Scientist: The target is an acyl-CoA-binding (ACB) domain-containing protein from the leotiomyceta fungi, and the site is a surface of helices and neighboring loops. The binder is a nanobody.

The target sequence is: MVAQSAEFTKATEESKKLKSKPNNDQLLKLYALYKIGTGEDFSKATAPGMFDMTGKAKYNAWKAEVEKGTKPEDAQKEYVKFVEELKSSLGFNA

The starting nanobody is: EVQLVESGGGVVQPGGSLRLSCVASRITFSSHDFAWYRQTPGNQRDWLATIFSMGLELYADSVKGRFTVSRDNAKNTVYLQMNSLRPEDTALYYCRDDNTGYWGQGTLVTVSS

The predicted pose of the binder on its target:
């Protein structure tokens, strides 16, 4: 079980209030950082089917972040930082 | 152990709408992420949409703009609102608890005139 910082919790709420929708690469980065930041166990992840290209992108983004060795605490900090960047680039509905 | 029950499938004409429901029987619903998939015979399950516990919604490009995933934590329920349905949306639709890897039994959607 991984404790979520107040800043991380706030960032997860703010990511839903962006004026423009993030592109796929941005969504995949948020997804990967969130899975690690909440302590999800990649060894229990179900691999997507051969023809599920979007599911492959999600799985591979998570796998790549795990392989970097990103720790849950650092993933939470990176998530917060990235959401602040998205608020600046995509706009934010406070 | 998570138990997921999908419902709301049926026969609908092209251009129509359906709302699918996935009811979870576990108290930990509010902290779990859920996803919708669909499957046609002879093919693997295709991911459609994911809703995280904190409400972030991800969509496959094939359904973006037509499908909306949502959740009601008070009812332990995940929804998939499907609009502007097409014959190619005909499939068995599954809910999955991403935290546990468990799947529901599926609900059939047929889009046909």

How should I read the comparisons?

Colleague: The structures, and the binding outcomes drawn from them, are computed rather than measured. Each mutant is built on the current lead and compared with it, beginning with the starting nanobody. Numbering is sequential along each chain and follows no antibody scheme.

Scientist: What does L56Y + D98F do, in the nanobody's CDR2 and CDR3 loops?

Colleague: It is expected to reduce affinity. Both positions become aromatic, and CDR3 loses a negative charge. Neither the start nor the mutant has a reliable placement on the target, so contacts cannot explain the difference.

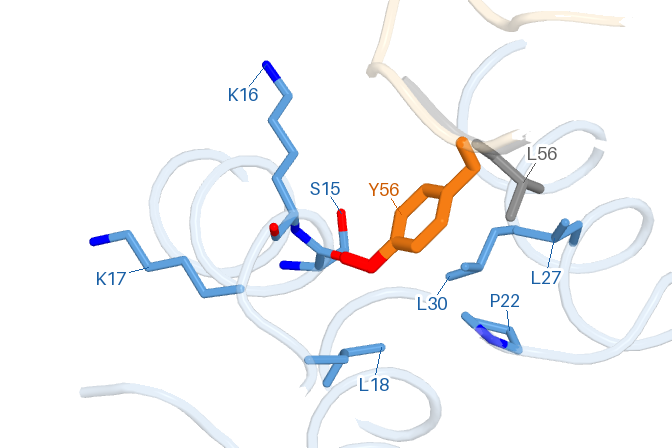
Binder mutation L56Y is shown with the old side chain gray, the new one orange, and target residues, including S15, K16, P22 and L27, blue. These views use one predicted model apiece and draw its polar contacts as dashes; the description keeps to bonds found in a majority of the models.

Scientist: And L56S by itself?

Colleague: Predicted affinity falls. Serine replaces a hydrophobic side chain with a small polar one, though the binding geometry is too uncertain to say what is lost.

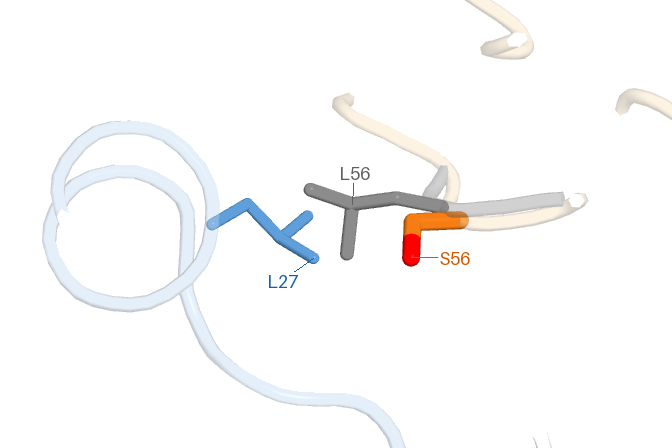
Binder mutation L56S appears beside target L27.

Scientist: What about D33G, in CDR1?

Colleague: That mutant is predicted to bind more weakly. Glycine removes a carboxylate and loosens the backbone, but without a dependable pose I cannot say whether either matters.

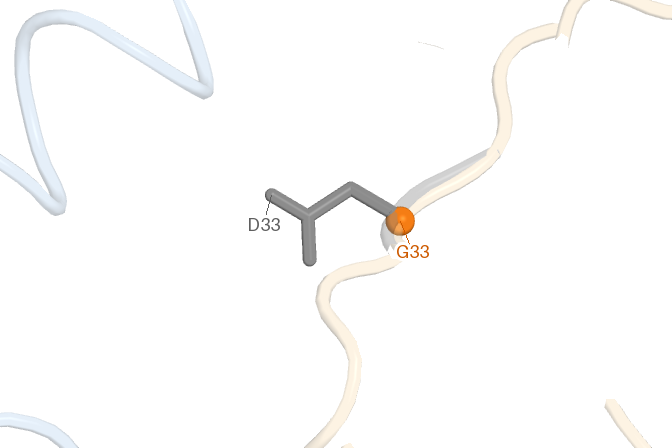
Binder mutation D33G is shown with no target residue near enough to draw.

Scientist: How does S53F + G55D fare?

Colleague: Predicted affinity is about the same, so the start remains the current lead. CDR2 gains a ring and a negative charge without settling into a clear binding mode.

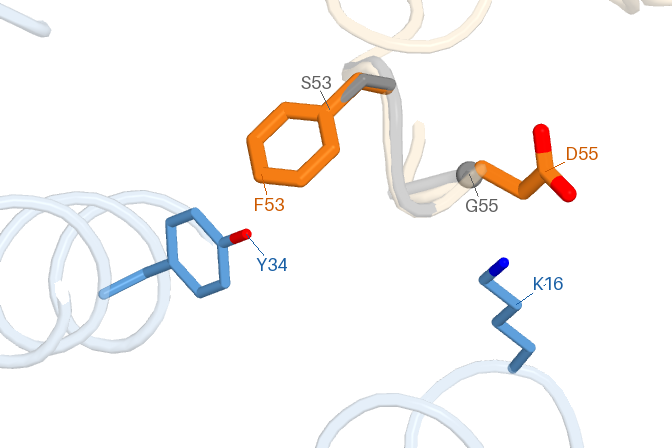
Binder mutations S53F + G55D are drawn with target K16 and Y34.

Scientist: Staying in CDR2, what about F52I + L56K?

Colleague: The pair is predicted to impair binding. One mutation removes an aromatic ring and the other puts a charge in place of leucine. Their effects cannot be separated, and the pose is still uncertain.

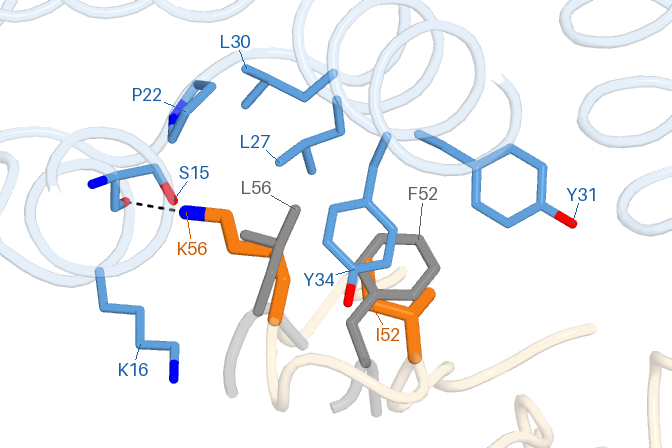
Binder mutations F52I + L56K appear among target residues including S15, L27, Y31 and Y34.

Scientist: What happens with M54L, in the same loop?

Colleague: It is expected to reduce affinity. Leucine is hydrophobic like methionine, but shorter and branched. There are no trustworthy contacts to connect that shape change to the result.

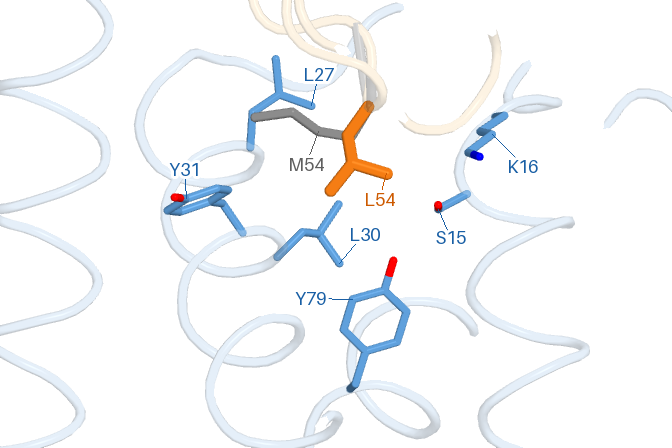
Binder mutation M54L is shown near target L27, L30, Y31 and Y79.

Scientist: And M54L + L58I?

Colleague: Predicted affinity falls relative to the start, again with no well-defined complex. Isoleucine moves the branch at CDR2 position 58 closer to the backbone, but M54L is unfavorable alone, so I cannot blame L58I.

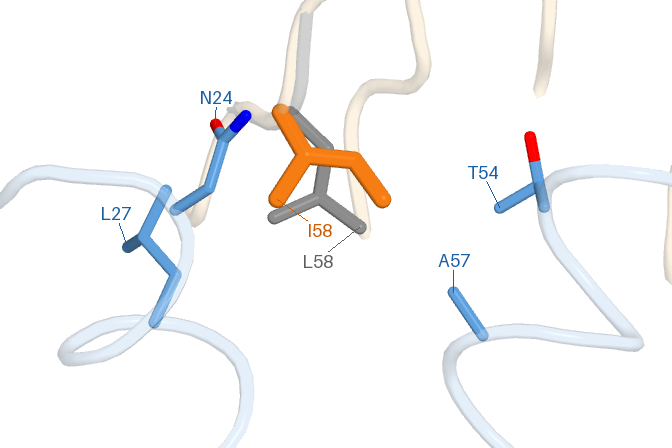
Binder mutation L58I is drawn with target N24, L27, T54 and A57.

Scientist: What does L58M do?

Colleague: It is predicted to improve binding greatly, and this mutant becomes the current lead. The nanobody now takes a confident position, with its M58 resting against target N24, L27 and L28. Methionine's longer, flexible, unbranched chain plausibly fits this helical patch better than leucine does.

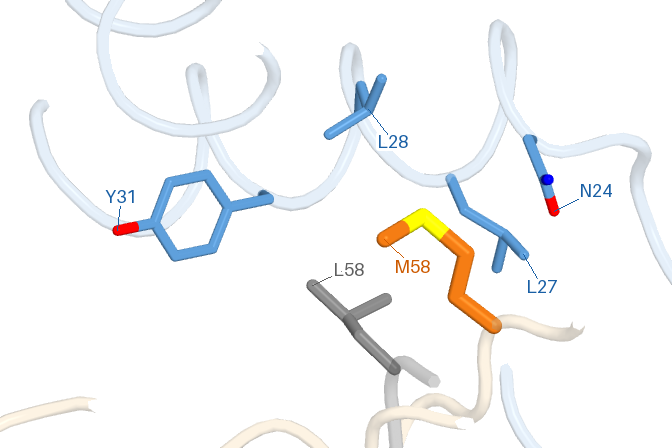
Binder mutation L58M appears with target N24, L27, L28 and Y31.

Scientist: With M58 in place, what about S53A + G101L?

Colleague: Predicted affinity rises, and both mutations are carried forward. CDR2 position 53 makes no consistent target contact as serine or alanine. In CDR3, L101 just grazes target D52, where glycine had no steady contact. So little contact does not explain the gain, and neither mutation can take the credit alone.

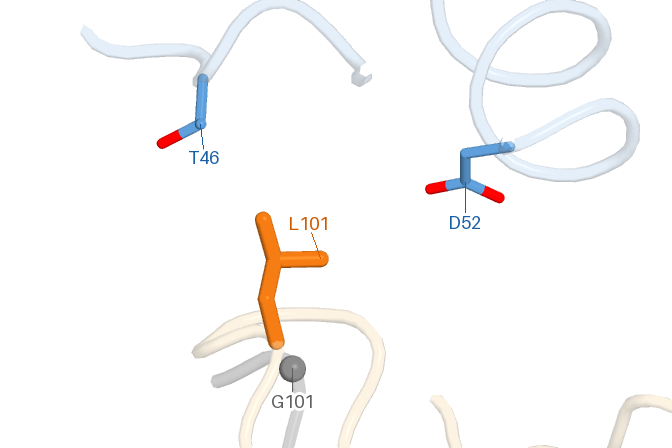
Binder mutation G101L is shown with target T46 and D52.

Scientist: How does L56N compare?

Colleague: It is predicted to bind much more weakly. Binder L56 lies against target S15, L27 and L30. Asparagine keeps the L27 contact and hydrogen-bonds to S15, including its backbone, but loses L30, which binder M54 picks up. The backbone hydrogen bond from binder Y59 to target N24 also disappears. I infer that the new polar bonds cannot repay the lost hydrophobic packing.

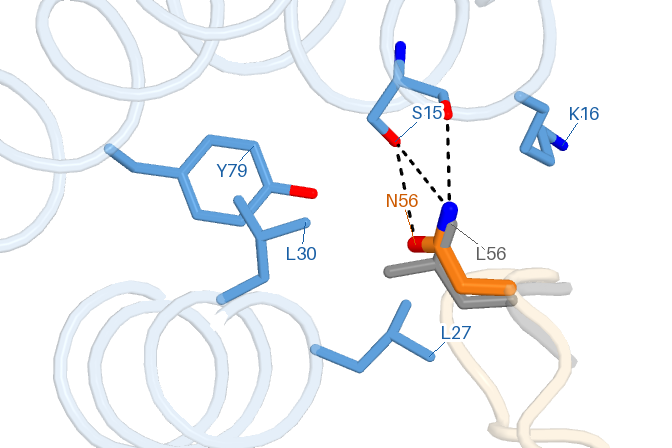
Binder mutation L56N is drawn near target S15, K16, L27 and L30.

Scientist: What about M58L + T100Y?

Colleague: Predicted affinity falls sharply. Leucine at binder position 58 still meets target N24 and L27 but no longer reaches L28, while CDR3 position 100 has no stable contact either way. Given the isolated L58M result, undoing it is the likelier cause.

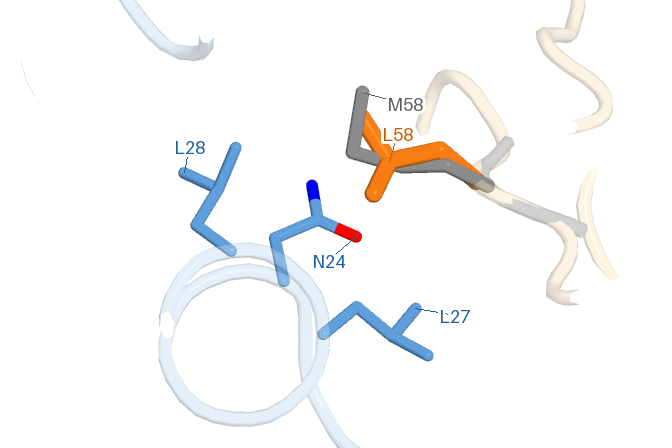
Binder mutation M58L appears beside target N24, L27 and L28.

Scientist: And R96H, in CDR3?

Colleague: It is expected to reduce affinity greatly. Binder R96 forms a salt bridge with D52 in a target loop, whereas histidine, shorter and mostly neutral, makes no lasting contact. Elsewhere, binder Y37 gains a hydrogen bond to target D52, and binder D33 and Q44 settle against target K58 and F51, respectively. These apparently cannot replace the charge pair.

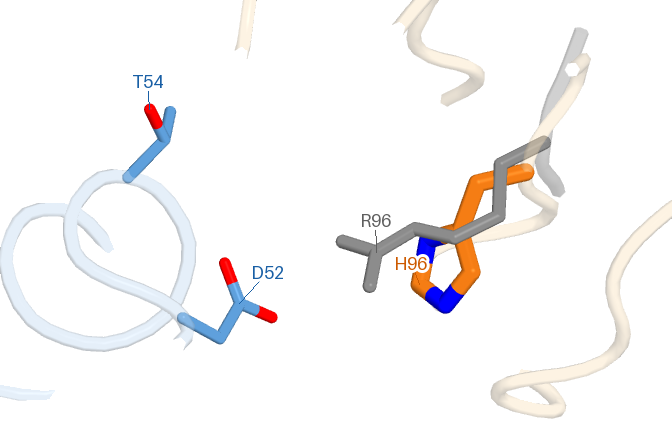
Binder mutation R96H is shown with target D52 and T54.

Scientist: What comes of L56S + D98L?

Colleague: The combination is predicted to impair binding severely, and the nanobody no longer has a reliable placement. It gives up the leucine that covers target S15, L27 and L30, along with the aspartate that pairs with target K58. Either loss could matter, and L56S is already unfavorable alone in the starting nanobody.

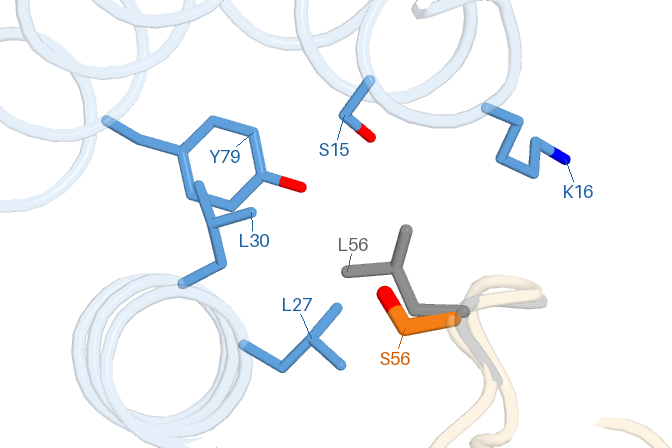
Binder mutation L56S is drawn near target S15, K16, L27 and L30.

Scientist: How about D33E + E57K?

Colleague: This mutant is predicted to bind more weakly. The longer binder E33 keeps the salt bridge to target K58, adds one to K35, and both packs against and hydrogen-bonds to Y31. However, reversing the charge at CDR2 position 57 breaks a salt bridge with target K21, leaving lysine only brushing target L27.

Binder Y37, L56 and L101 gain contacts with target D52, K16 and T46, respectively, but binder M54 loses target Y31, and M58 loses target N24 and L28. The losses seem to outweigh the gains, and the effect of D33E alone remains unknown.

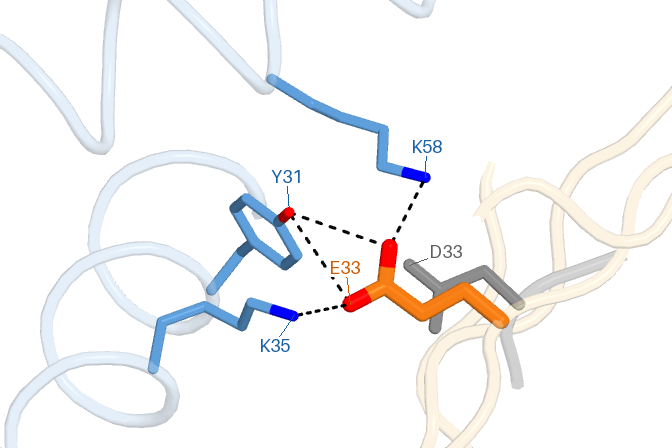
Binder mutation D33E appears with target Y31, K35 and K58.

Scientist: What does F52L + R96T do?

Colleague: Predicted affinity falls steeply. Leucine at binder position 52 still lies against target Y31 and K58, but threonine at 96 loses the salt bridge to target D52. Binder D98 now sits near that same acid, a potentially repulsive pairing, while binder M54 gains contact with target Y79. Together with R96H, this points to the missing arginine, although F52L may contribute.

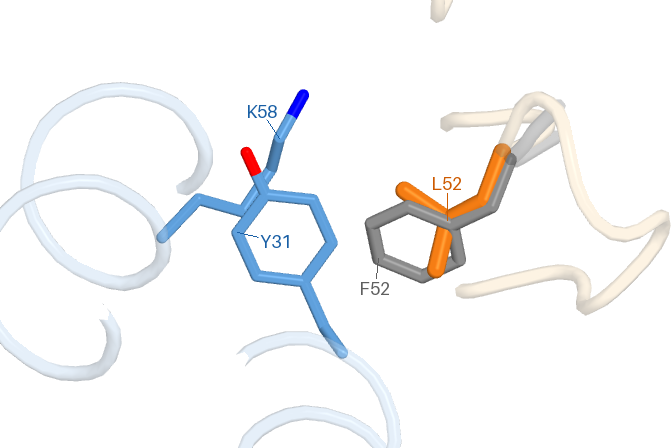
Binder mutation F52L is shown beside target Y31 and K58.

Scientist: And M54F + N99D?

Colleague: It is expected to enhance affinity, making this the current lead. Binder F54 keeps methionine's contacts with target Y31 and Y34 and adds L30, and a broad aromatic ring plausibly suits that patch. In CDR3, N99 has no steady partner, whereas D99 forms a salt bridge with target K35, though close to the like-charged E40.

Binder L56 gains target K16 and loses L30, binder M58 loses target L28, and the backbone bond from binder Y59 to target N24 goes. Reaching L28 therefore may not be the whole reason methionine is favored. Either mutation, or both, could supply the gain.

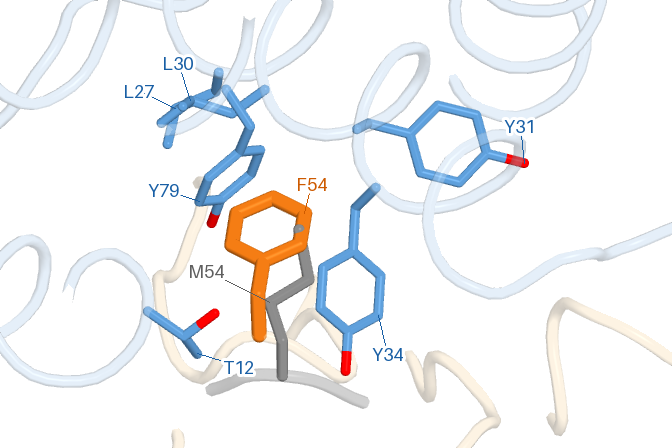
Binder mutation M54F is drawn among target residues including L30, Y31, Y34 and Y79.

Scientist: What happens with F52V + G55E?

Colleague: That mutant is predicted to bind far more weakly, and its pose becomes uncertain. Valine lacks the ring that binder F52 lays against target Y31 and K58. Binder G55 only skims target K16, and although glutamate might attract that lysine, it could also crowd or strain the loop. The two effects cannot be separated.

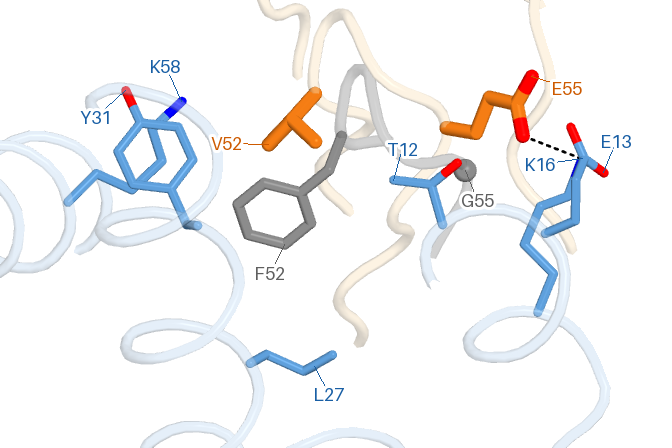
Binder mutations F52V + G55E appear near target E13, K16, Y31 and K58.

Scientist: What about L56K + R96I?

Colleague: Predicted affinity falls a long way, leaving no dependable binding geometry. Lysine brings a charge to where binder L56 nestles against target S15, K16, P22 and L27, and isoleucine cannot replace arginine's salt bridge to target D52. Both are plausible causes, given the other mutants at these positions.

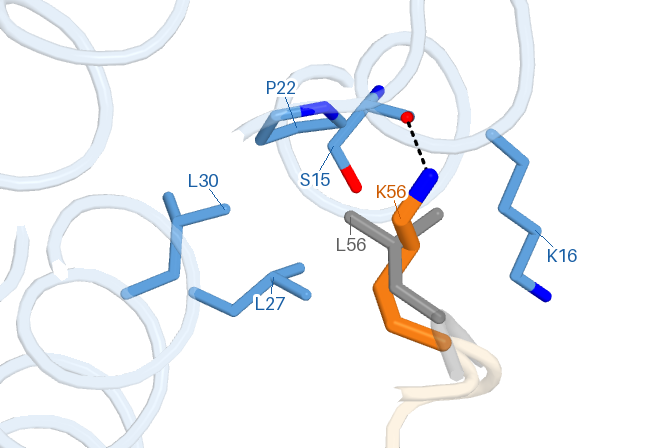
Binder mutation L56K is shown with target S15, K16, P22, L27 and L30.

Scientist: Which design comes out best overall?

Colleague: The one carrying S53A + M54F + L58M + N99D + G101L. It is predicted to bind far more tightly than the start, with a confidently modelled interface.

Its sequence is: EVQLVESGGGVVQPGGSLRLSCVASRITFSSHDFAWYRQTPGNQRDWLATIFAFGLEMYADSVKGRFTVSRDNAKNTVYLQMNSLRPEDTALYYCRDDDTLYWGQGTLVTVSS

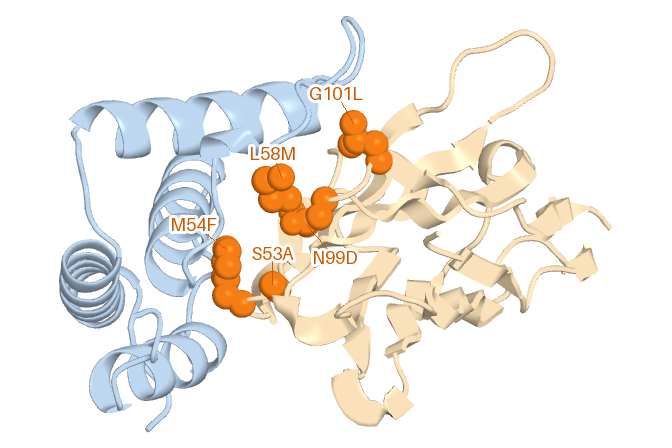
The whole final complex shows the target in pale blue and the binder in pale orange, with side chains that differ from the start as orange spheres.

Scientist: So what does this target want from a binder?

Colleague: The predictions favor hydrophobic CDR2 side chains laid against the target's helices. Methionine at binder position 58, against target N24 and L27, is the clearest single gain. Leucine suits position 56, beside target S15, K16, P22 and L27. Aromatic binder F52 covers target Y31 and K58, and F54 covers target L30, Y31 and Y34, though support for both rings comes from paired mutations. Framework W47 and CDR3 L101 add packing against target T54 and T46, respectively.

Around that core, the predictions favor complementary charges: binder R96 with target D52, binder D33 and D98 with target K58, binder E57 with target K21, and binder D99 with target K35.

They disfavor polar, charged or tyrosine replacements for binder L56, leucine at 54 or 58, and giving up R96. Mutants that shrink F52, remove the acid at 33 or 98, or reverse the charge at 57 also fare worse, mostly alongside another mutation. Extra hydrogen bonds do not appear to compensate when the hydrophobic packing or an existing salt bridge is lost.